Scientist: Which surface of the target does the binder cover? The target is a coiled coil protein from Legionella, possibly one domain of it.

Target sequence: MNNASDNQSQEELTHFDERTPQSIIQLDRKLREMKSEVEMKLNDPSSYTGDDKEVYFQKLAKLSEEINEAIKSLEALVKMVDIQDEEFKKDFYESDVMKEFNESVTKSFDKLPE

Starting minibinder: SLADTHIAFLELMKDQSPEIIEFWYKIAMAAIKFEGIMLGDPEQDENERRLEKVYDKLMAEAAARQ

A model of the two together, with the target as the first chain:
């Protein structure tokens, strides 16, 4: 009997409200995609064929933990920013640097072999 | 590179609160490690040190603004 319940209805970010800028929602999604890719390789021992296989998977496990901490920090930041005025929020989220950040993360995922 | 972008982005956070600076530091560190481990970047250790240096500078400057 499988205990994997509602894989499709999980993880939609309902704790971000409709006012959360799209760039932040995309960043959260990218972080979760990065975590998923790392965990997929962690669960596939054949995903690495080089030397020092144990060290490689230890690094992946630590990376997964660090991505989780980044996700938690993003959620905490959004709550803290939500109490700021509209001008601060727009300057923070709509900068050209935020656009370049999102594009860099997207390009990194596009280059991953699948 | 992804690392150069994240390091440059963190440097732009110099006037932000310590909480915002720490947040972007964690994002940047995760991205640099992802690039190094998953994509095979031989400069990963150096990129981590570069990012840590920027973070330490920004946090010291934030403390001086109190």
């Amino acid at each position: 009997m499988n205990n994997a319940s509602d894989n499709q209805s999980q993880e939609e970010l309902t704790h971000f409200d409709e006012r959360t800028p799209q760039s932040i929602i995309q960043l959260d999604r990218k972080l979760r995609e990065m975590k998923s890719e790392v965990e997929m390789k962690l669960n596939d021992p054949s995903s690495y064929t080089g030397d020092d296989k144990e060290v490689y998977f230890q690094k992946l496990a630590k990376l997964s933990e660090e991505i989780n901490e980044a996700i938690k920090s993003l959620e905490a930041l959004v709550k803290m920013v939500d109490i700021q005025d509209e001008e601060f929020k727009k300057d923070f989220y709509e900068s050209d640097v935020m656009k370049e950040f999102n594009e860099s993360v997207t390009k990194s995922f596009d280059k991953l072999p699948e | 590179s992804l690392a150069d972008t994240h390091i440059a982005f963190l440097e732009l956070m110099k006037d932000q609160s310590p909480e915002i600076i720490e947040f972007w530091y964690k994002i940047a560190m995760a991205a640099i490690k992802f690039e190094g481990i998953m994509l095979g970047d031989p400069e990963q250790d150096e990129n981590e040190r570069r990012l840590e240096k920027v973070y330490d500078k920004l946090m010291a400057e934030a403390a001086a603004r109190q």

Colleague: It covers a largely hydrophobic face formed by several helices, with polar and charged residues alongside, using its own first and second helices. The structures and outcomes I describe are computed predictions, plausible but not confirmed by measurement.

Scientist: How does the binder fare with p.Gln16Met in a loop and p.Met38Gln in helix 2?

Colleague: Predicted binding is reduced, so the starting design remains the reference, the best so far, on which each new design is built. Binder Gln16 has no stable contact, while Met38 rests against target Glu37, Val38 and Lys41. The edited binder cannot be placed reliably. A more polar residue 38 may be responsible, but neither edit is isolated.

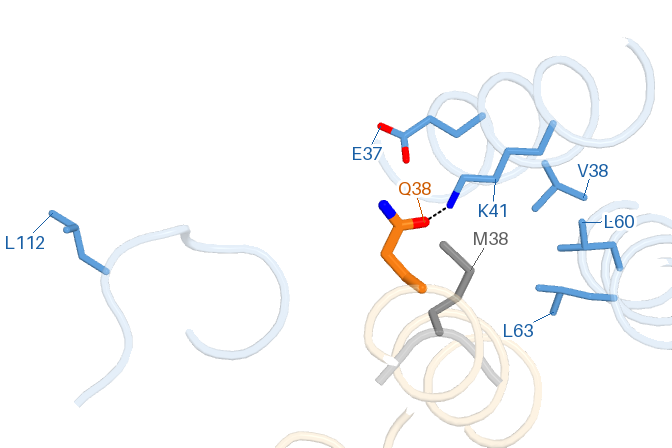
The edit p.Met38Gln, old side chain gray and new orange, with target residues including Glu37, Val38 and Lys41 in blue. These views use one predicted model apiece and draw its polar contacts as dashes; some don't hold up in repeat predictions, and the text doesn't count them.

Scientist: What about p.Ile27Val and p.Phe34Val, both in helix 2?

Colleague: Predicted binding is essentially unchanged, and neither is kept. Binder residue 27 trades target Leu27 and Ala70 for Phe101, while residue 34 keeps Met34 and Leu63 and trades Val38 for Phe109. New contacts elsewhere may offset the smaller side chains.

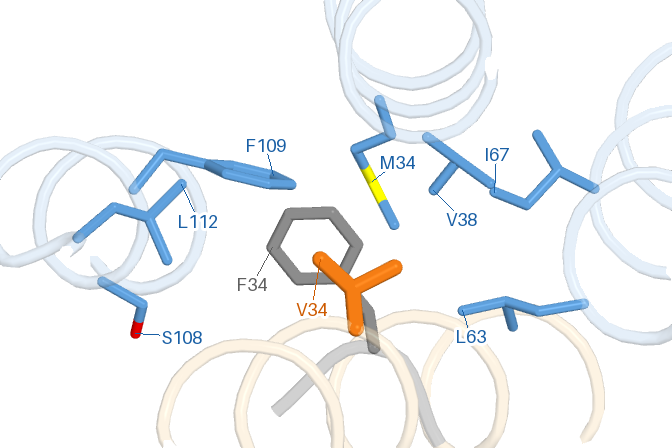
The edit p.Phe34Val near target Met34, Val38, Leu63 and Phe109.

Scientist: And p.Phe34Val paired with p.Ile20Leu, in the same helix?

Colleague: That pair is predicted to impair binding and is dropped. In the reference, binder Ile20 touches target Phe92; this design has no dependable placement. Since Val34 is tolerated in the previous pairing, leucine's different branching, or the combination, may be at fault.

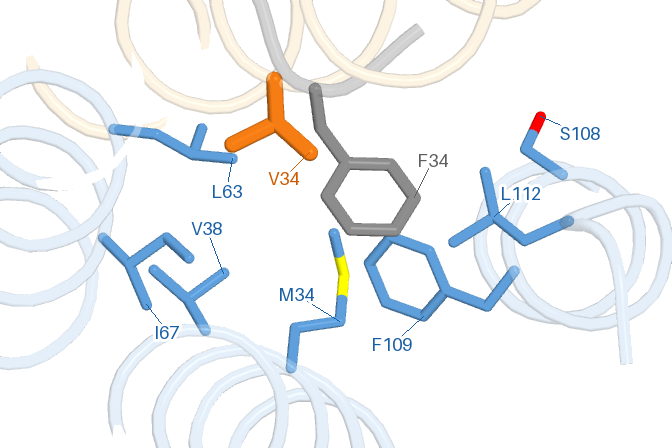
The edit p.Phe34Val with target Met34, Val38 and Leu63.

Scientist: What do p.Glu19Trp and p.Ala30Phe do in helix 2?

Colleague: They reduce predicted binding, so the reference stands. Binder Glu19 only grazes target Met80, and Ala30 sits against Ile67. Phenylalanine may be too bulky there, but with both edits present and the new arrangement uncertain, that is a guess.

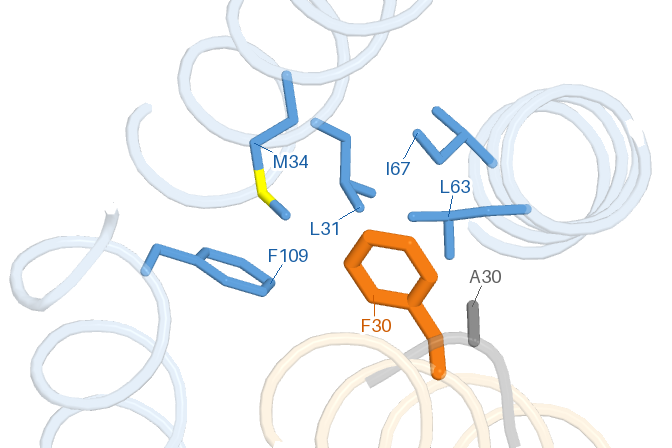
The edit p.Ala30Phe near target Leu31, Met34 and Ile67.

Scientist: How about p.Phe34Trp alone?

Colleague: Predicted binding stays about level, and Phe34 remains. The larger ring retains target Met34, Val38 and Leu63 and also reaches Glu37. There seems to be room for it, with no evident reward.

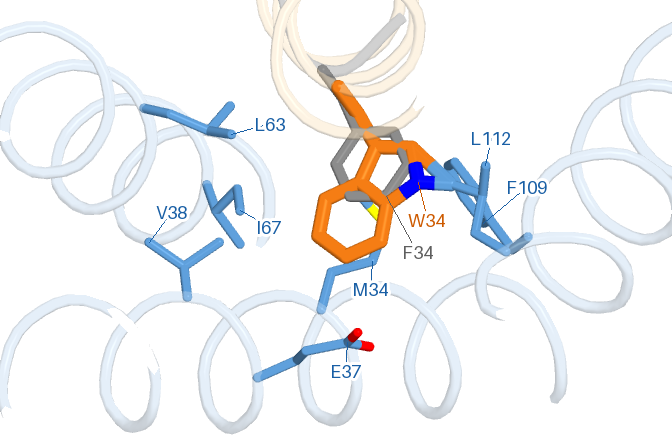
The edit p.Phe34Trp beside target Met34, Glu37, Val38 and Leu63.

Scientist: What happens with p.Thr5Asp in helix 1?

Colleague: Predicted binding is greatly improved, and this design becomes the reference. Binder Thr5 only brushes target Ser104, whereas Asp5 hydrogen bonds to Ser108. Binder Leu2, His6 and Phe9 also gain contacts with target Ser108, Phe109 and Glu100, respectively. A carboxylate is a good acceptor for a serine hydroxyl and may help seat the whole helix.

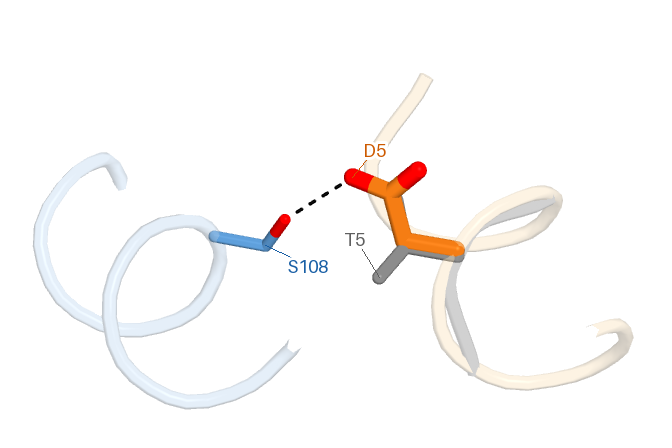
The edit p.Thr5Asp with target Ser108, the old binder overlaid on the new pose.

Scientist: And p.Ile20Val in helix 2?

Colleague: It impairs predicted binding, so Ile20 stays. Isoleucine lightly touches target Leu77 and Phe92, and valine just as lightly touches Leu77 and Phe88. Elsewhere, binder His6 and Ala31 lose target Phe109, and Phe9 loses Glu100. The local contacts explain little; perhaps the shorter side chain shifts the binder.

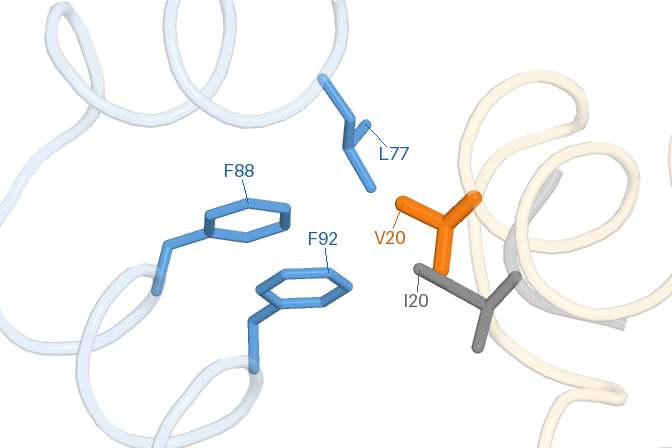
The edit p.Ile20Val near target Leu77, Phe88 and Phe92.

Scientist: What about p.Phe9His in helix 1 with p.Phe23His in helix 2?

Colleague: Together they are predicted to improve binding, and both enter the reference. Binder His9 keeps target Val97 and Phe101 but gives up Glu100 and Val105. His23 keeps target Ser73 and Leu77, exchanges Leu74 for Ala76, and adds a hydrogen bond to Ser73. A polar ring plausibly suits that mixed surface, though neither edit can take the credit alone.

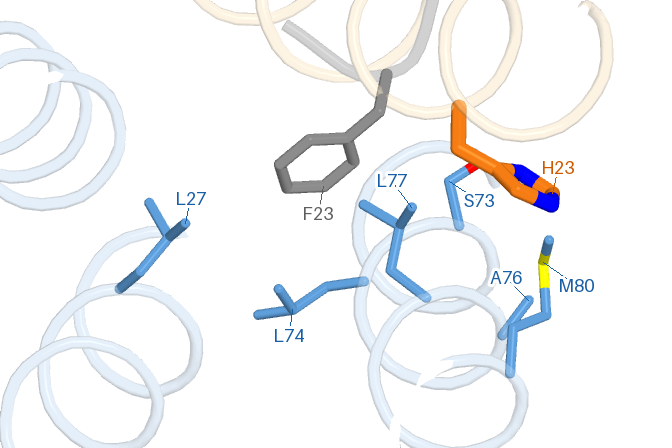
The edit p.Phe23His with target Ser73, Leu74, Ala76 and Leu77.

Scientist: How do p.Ile27Val and p.Phe34Asp fare together?

Colleague: Predicted binding is reduced, and both are discarded. Binder Val27 keeps target Ala70 and gains Leu27 but loses Leu74 and Phe101. Asp34 stays against target Met34 and Leu63 while losing Val38 and Leu112. Val27 is tolerated alongside Val34 on an earlier reference, so a charge in this hydrophobic patch is the likelier cause.

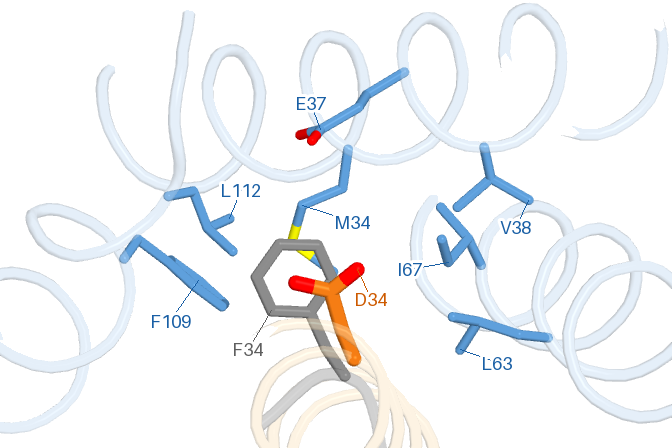
The edit p.Phe34Asp among target Met34, Val38, Leu63 and Leu112.

Scientist: And p.Ile27Lys by itself?

Colleague: It is predicted to impair binding severely, so Ile27 stays. The binder's isoleucine nestles against target Ala70, Leu74 and Phe101, whereas lysine meets only Leu27. Binder Glu19, His23 and Trp24 also shed contacts. Burying a charge among these nonpolar residues is probably costly.

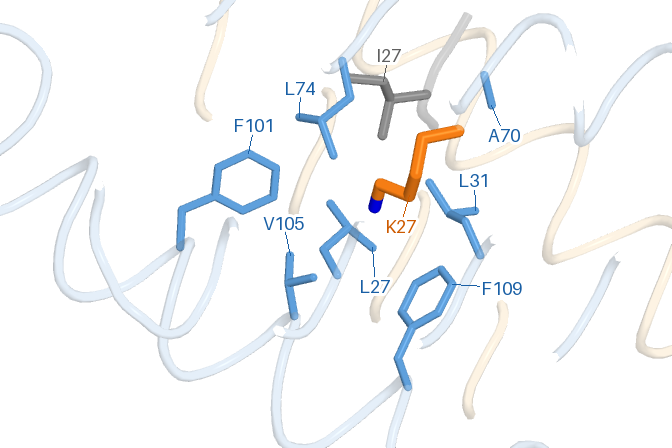
The edit p.Ile27Lys among target Leu27, Ala70, Leu74 and Phe101.

Scientist: What does p.Glu22Lys do, in the same helix?

Colleague: It leaves predicted binding much the same and is not kept. Neither side chain makes lasting contact with the target, which probably explains why reversing the charge is tolerated.

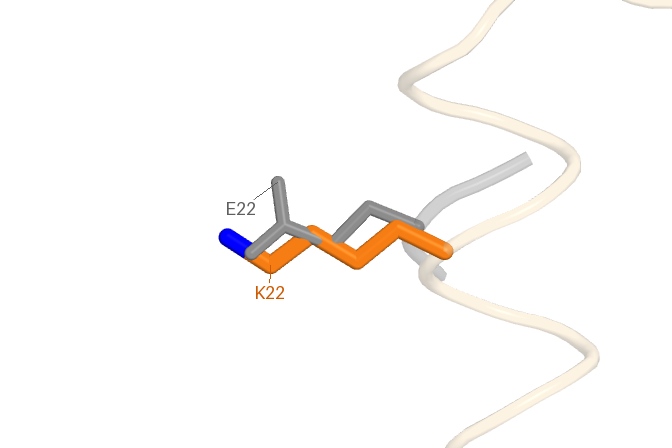
The edit p.Glu22Lys, with no target residue near enough to draw.

Scientist: How about p.Leu12Tyr in helix 1 with p.Phe34Tyr?

Colleague: There is no appreciable change in predicted binding, and the reference holds. Binder Tyr12 keeps target Val97 and adds Ser95. Tyr34 keeps target Met34, Val38 and Leu63, exchanging Leu112 for Ser108. Both rings seem to preserve enough of the hydrophobic contact.

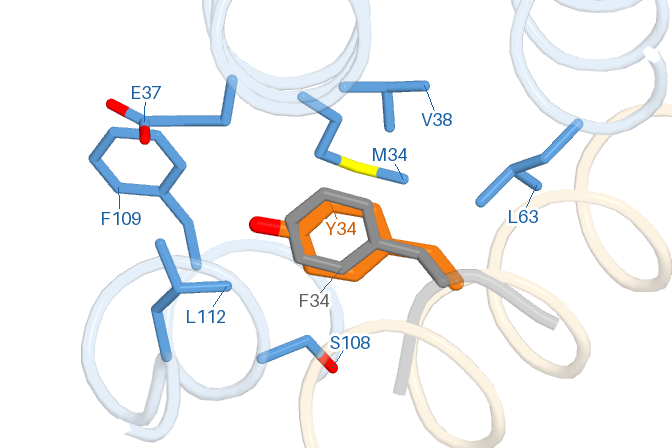
The edit p.Phe34Tyr near target Met34, Val38, Leu63 and Ser108.

Scientist: And p.His6Phe in helix 1 with p.Ser17Ala in the loop?

Colleague: Predicted binding is effectively unchanged, so neither carries forward. Binder Phe6 adds target Phe101 to histidine's contacts with Ser104 and Val105, while binder Leu2 loses Lys111. Residue 17 has no persistent contact in either form. An added contact need not mean a net gain.

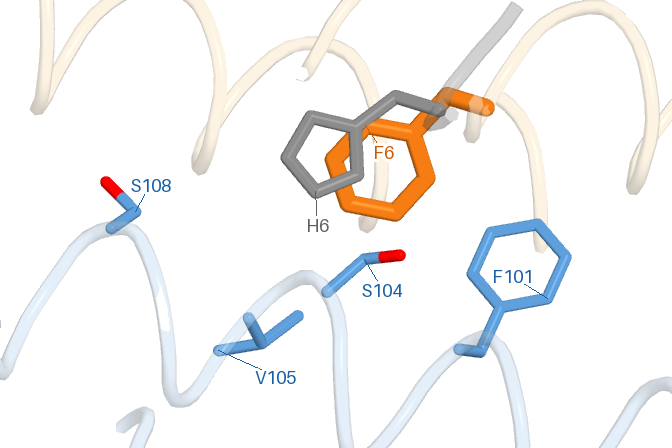
The edit p.His6Phe beside target Phe101, Ser104 and Val105.

Scientist: What about p.Glu35Gln and p.Met38His in helix 2?

Colleague: This design has reduced predicted binding and is set aside. Binder Glu35 hydrogen bonds to target Ser108, which Gln35 merely skims. His38 keeps target Glu37 and Lys41 and reaches Pro113, but loses methionine's contacts with Val38 and Leu112. Either the missing hydrogen bond or the lost hydrophobic contact could matter.

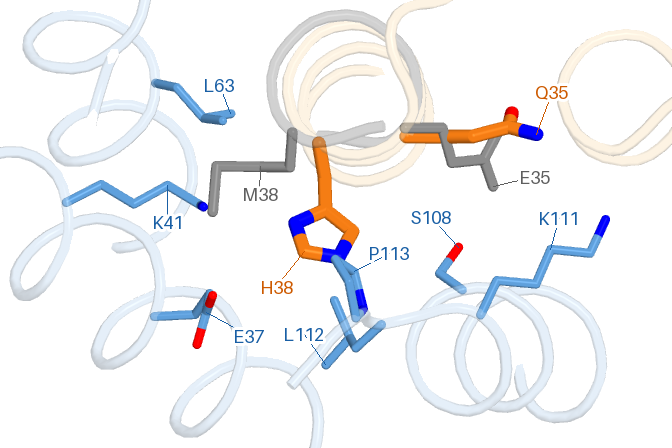
The edits p.Met38His and p.Glu35Gln with target Glu37, Lys41, Ser108 and Leu112.

Scientist: What happens with p.His6Val and p.Met13Ala in helix 1?

Colleague: Predicted binding is improved, making this the reference. Binder residue 6 moves from target Ser104 and Val105 to Phe101. Ala13 touches target Phe92, where Met13 has no stable contact, and binder His9 also gains Phe92. Smaller side chains may let the helix settle closer, although binder Asp5 now lies near the like-charged target Glu100. The two contributions cannot be separated.

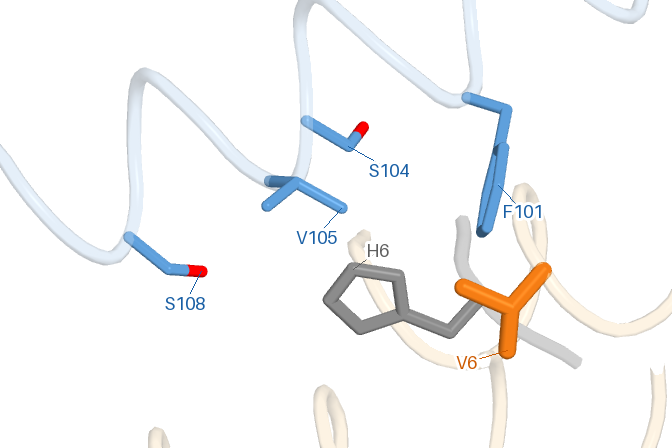
The edit p.His6Val beside target Phe101, Ser104 and Val105.

Scientist: And p.Trp24Leu with p.Glu35Leu in helix 2?

Colleague: Predicted binding is sharply reduced, and neither is kept. Binder Trp24 spans target Ile24, Leu27, Leu77, Phe92, Met98 and Phe101; leucine retains only Met98 and Phe101. Leu35 still touches target Ser108, but its side chain cannot hydrogen bond. An underfilled pocket and the lost bond may both contribute.

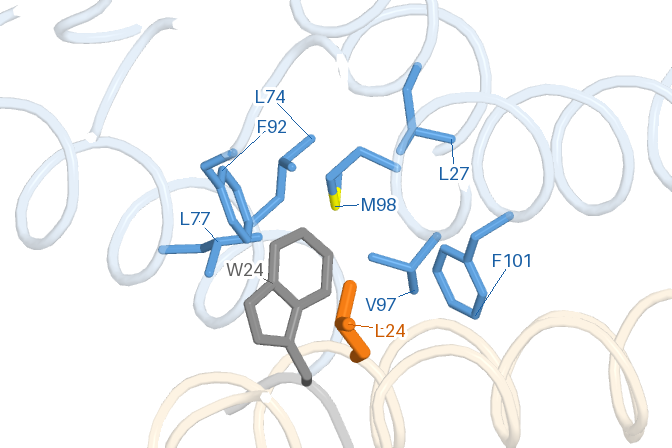
The edit p.Trp24Leu among target Leu27, Leu77, Phe92, Met98 and Phe101.

Scientist: Which design ranks highest overall?

Colleague: The one carrying p.Thr5Asp, p.His6Val, p.Phe9His, p.Met13Ala and p.Phe23His. Its predicted binding is greatly improved over the start, and its interface is modelled with confidence.

Its sequence: SLADDVIAHLELAKDQSPEIIEHWYKIAMAAIKFEGIMLGDPEQDENERRLEKVYDKLMAEAAARQ

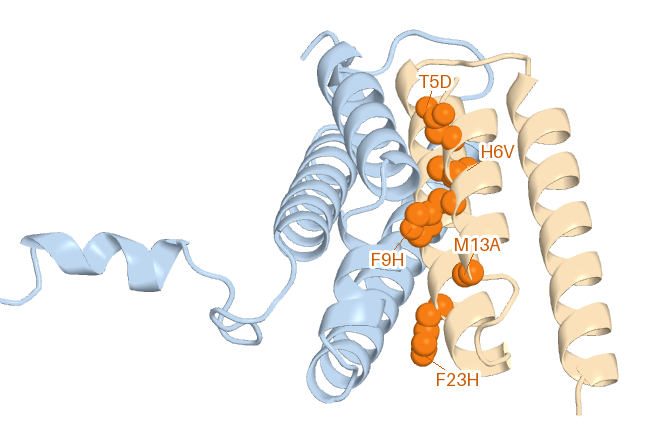
The whole final complex, target pale blue and binder pale orange, with side chains that differ from the start as orange spheres.

Scientist: So what does this target want from a binder?

Colleague: The predictions favor a hydrophobic face on binder helix 2: isoleucine at 20, a large ring at 24, a nonpolar residue at 27 and probably a small one at 30. Position 34 accepts tryptophan as well as phenylalanine, and tyrosine or valine in some pairings, while Ile37 and Met38 extend the cover around target Leu63.

They also favor polar partners for the target's serines. Binder His23 bonds to Ser73 and Glu35 to Ser108, while Asp5, the clearest single gain, bonds to Ser108 at first and Ser104 in the final design. Binder Lys33 forms a salt bridge with target Glu66, though no edit tests it. On helix 1, Val6, His9 and Ala13 suit the surface around target Phe92 and Phe101.

The predictions disfavor lysine at 27 and shortening Ile20. With less certainty, because the edits come in pairs, they also argue against charge at 34, bulk at 30, a smaller residue at 24, a polar one at 38, and giving up the hydrogen bond at 35.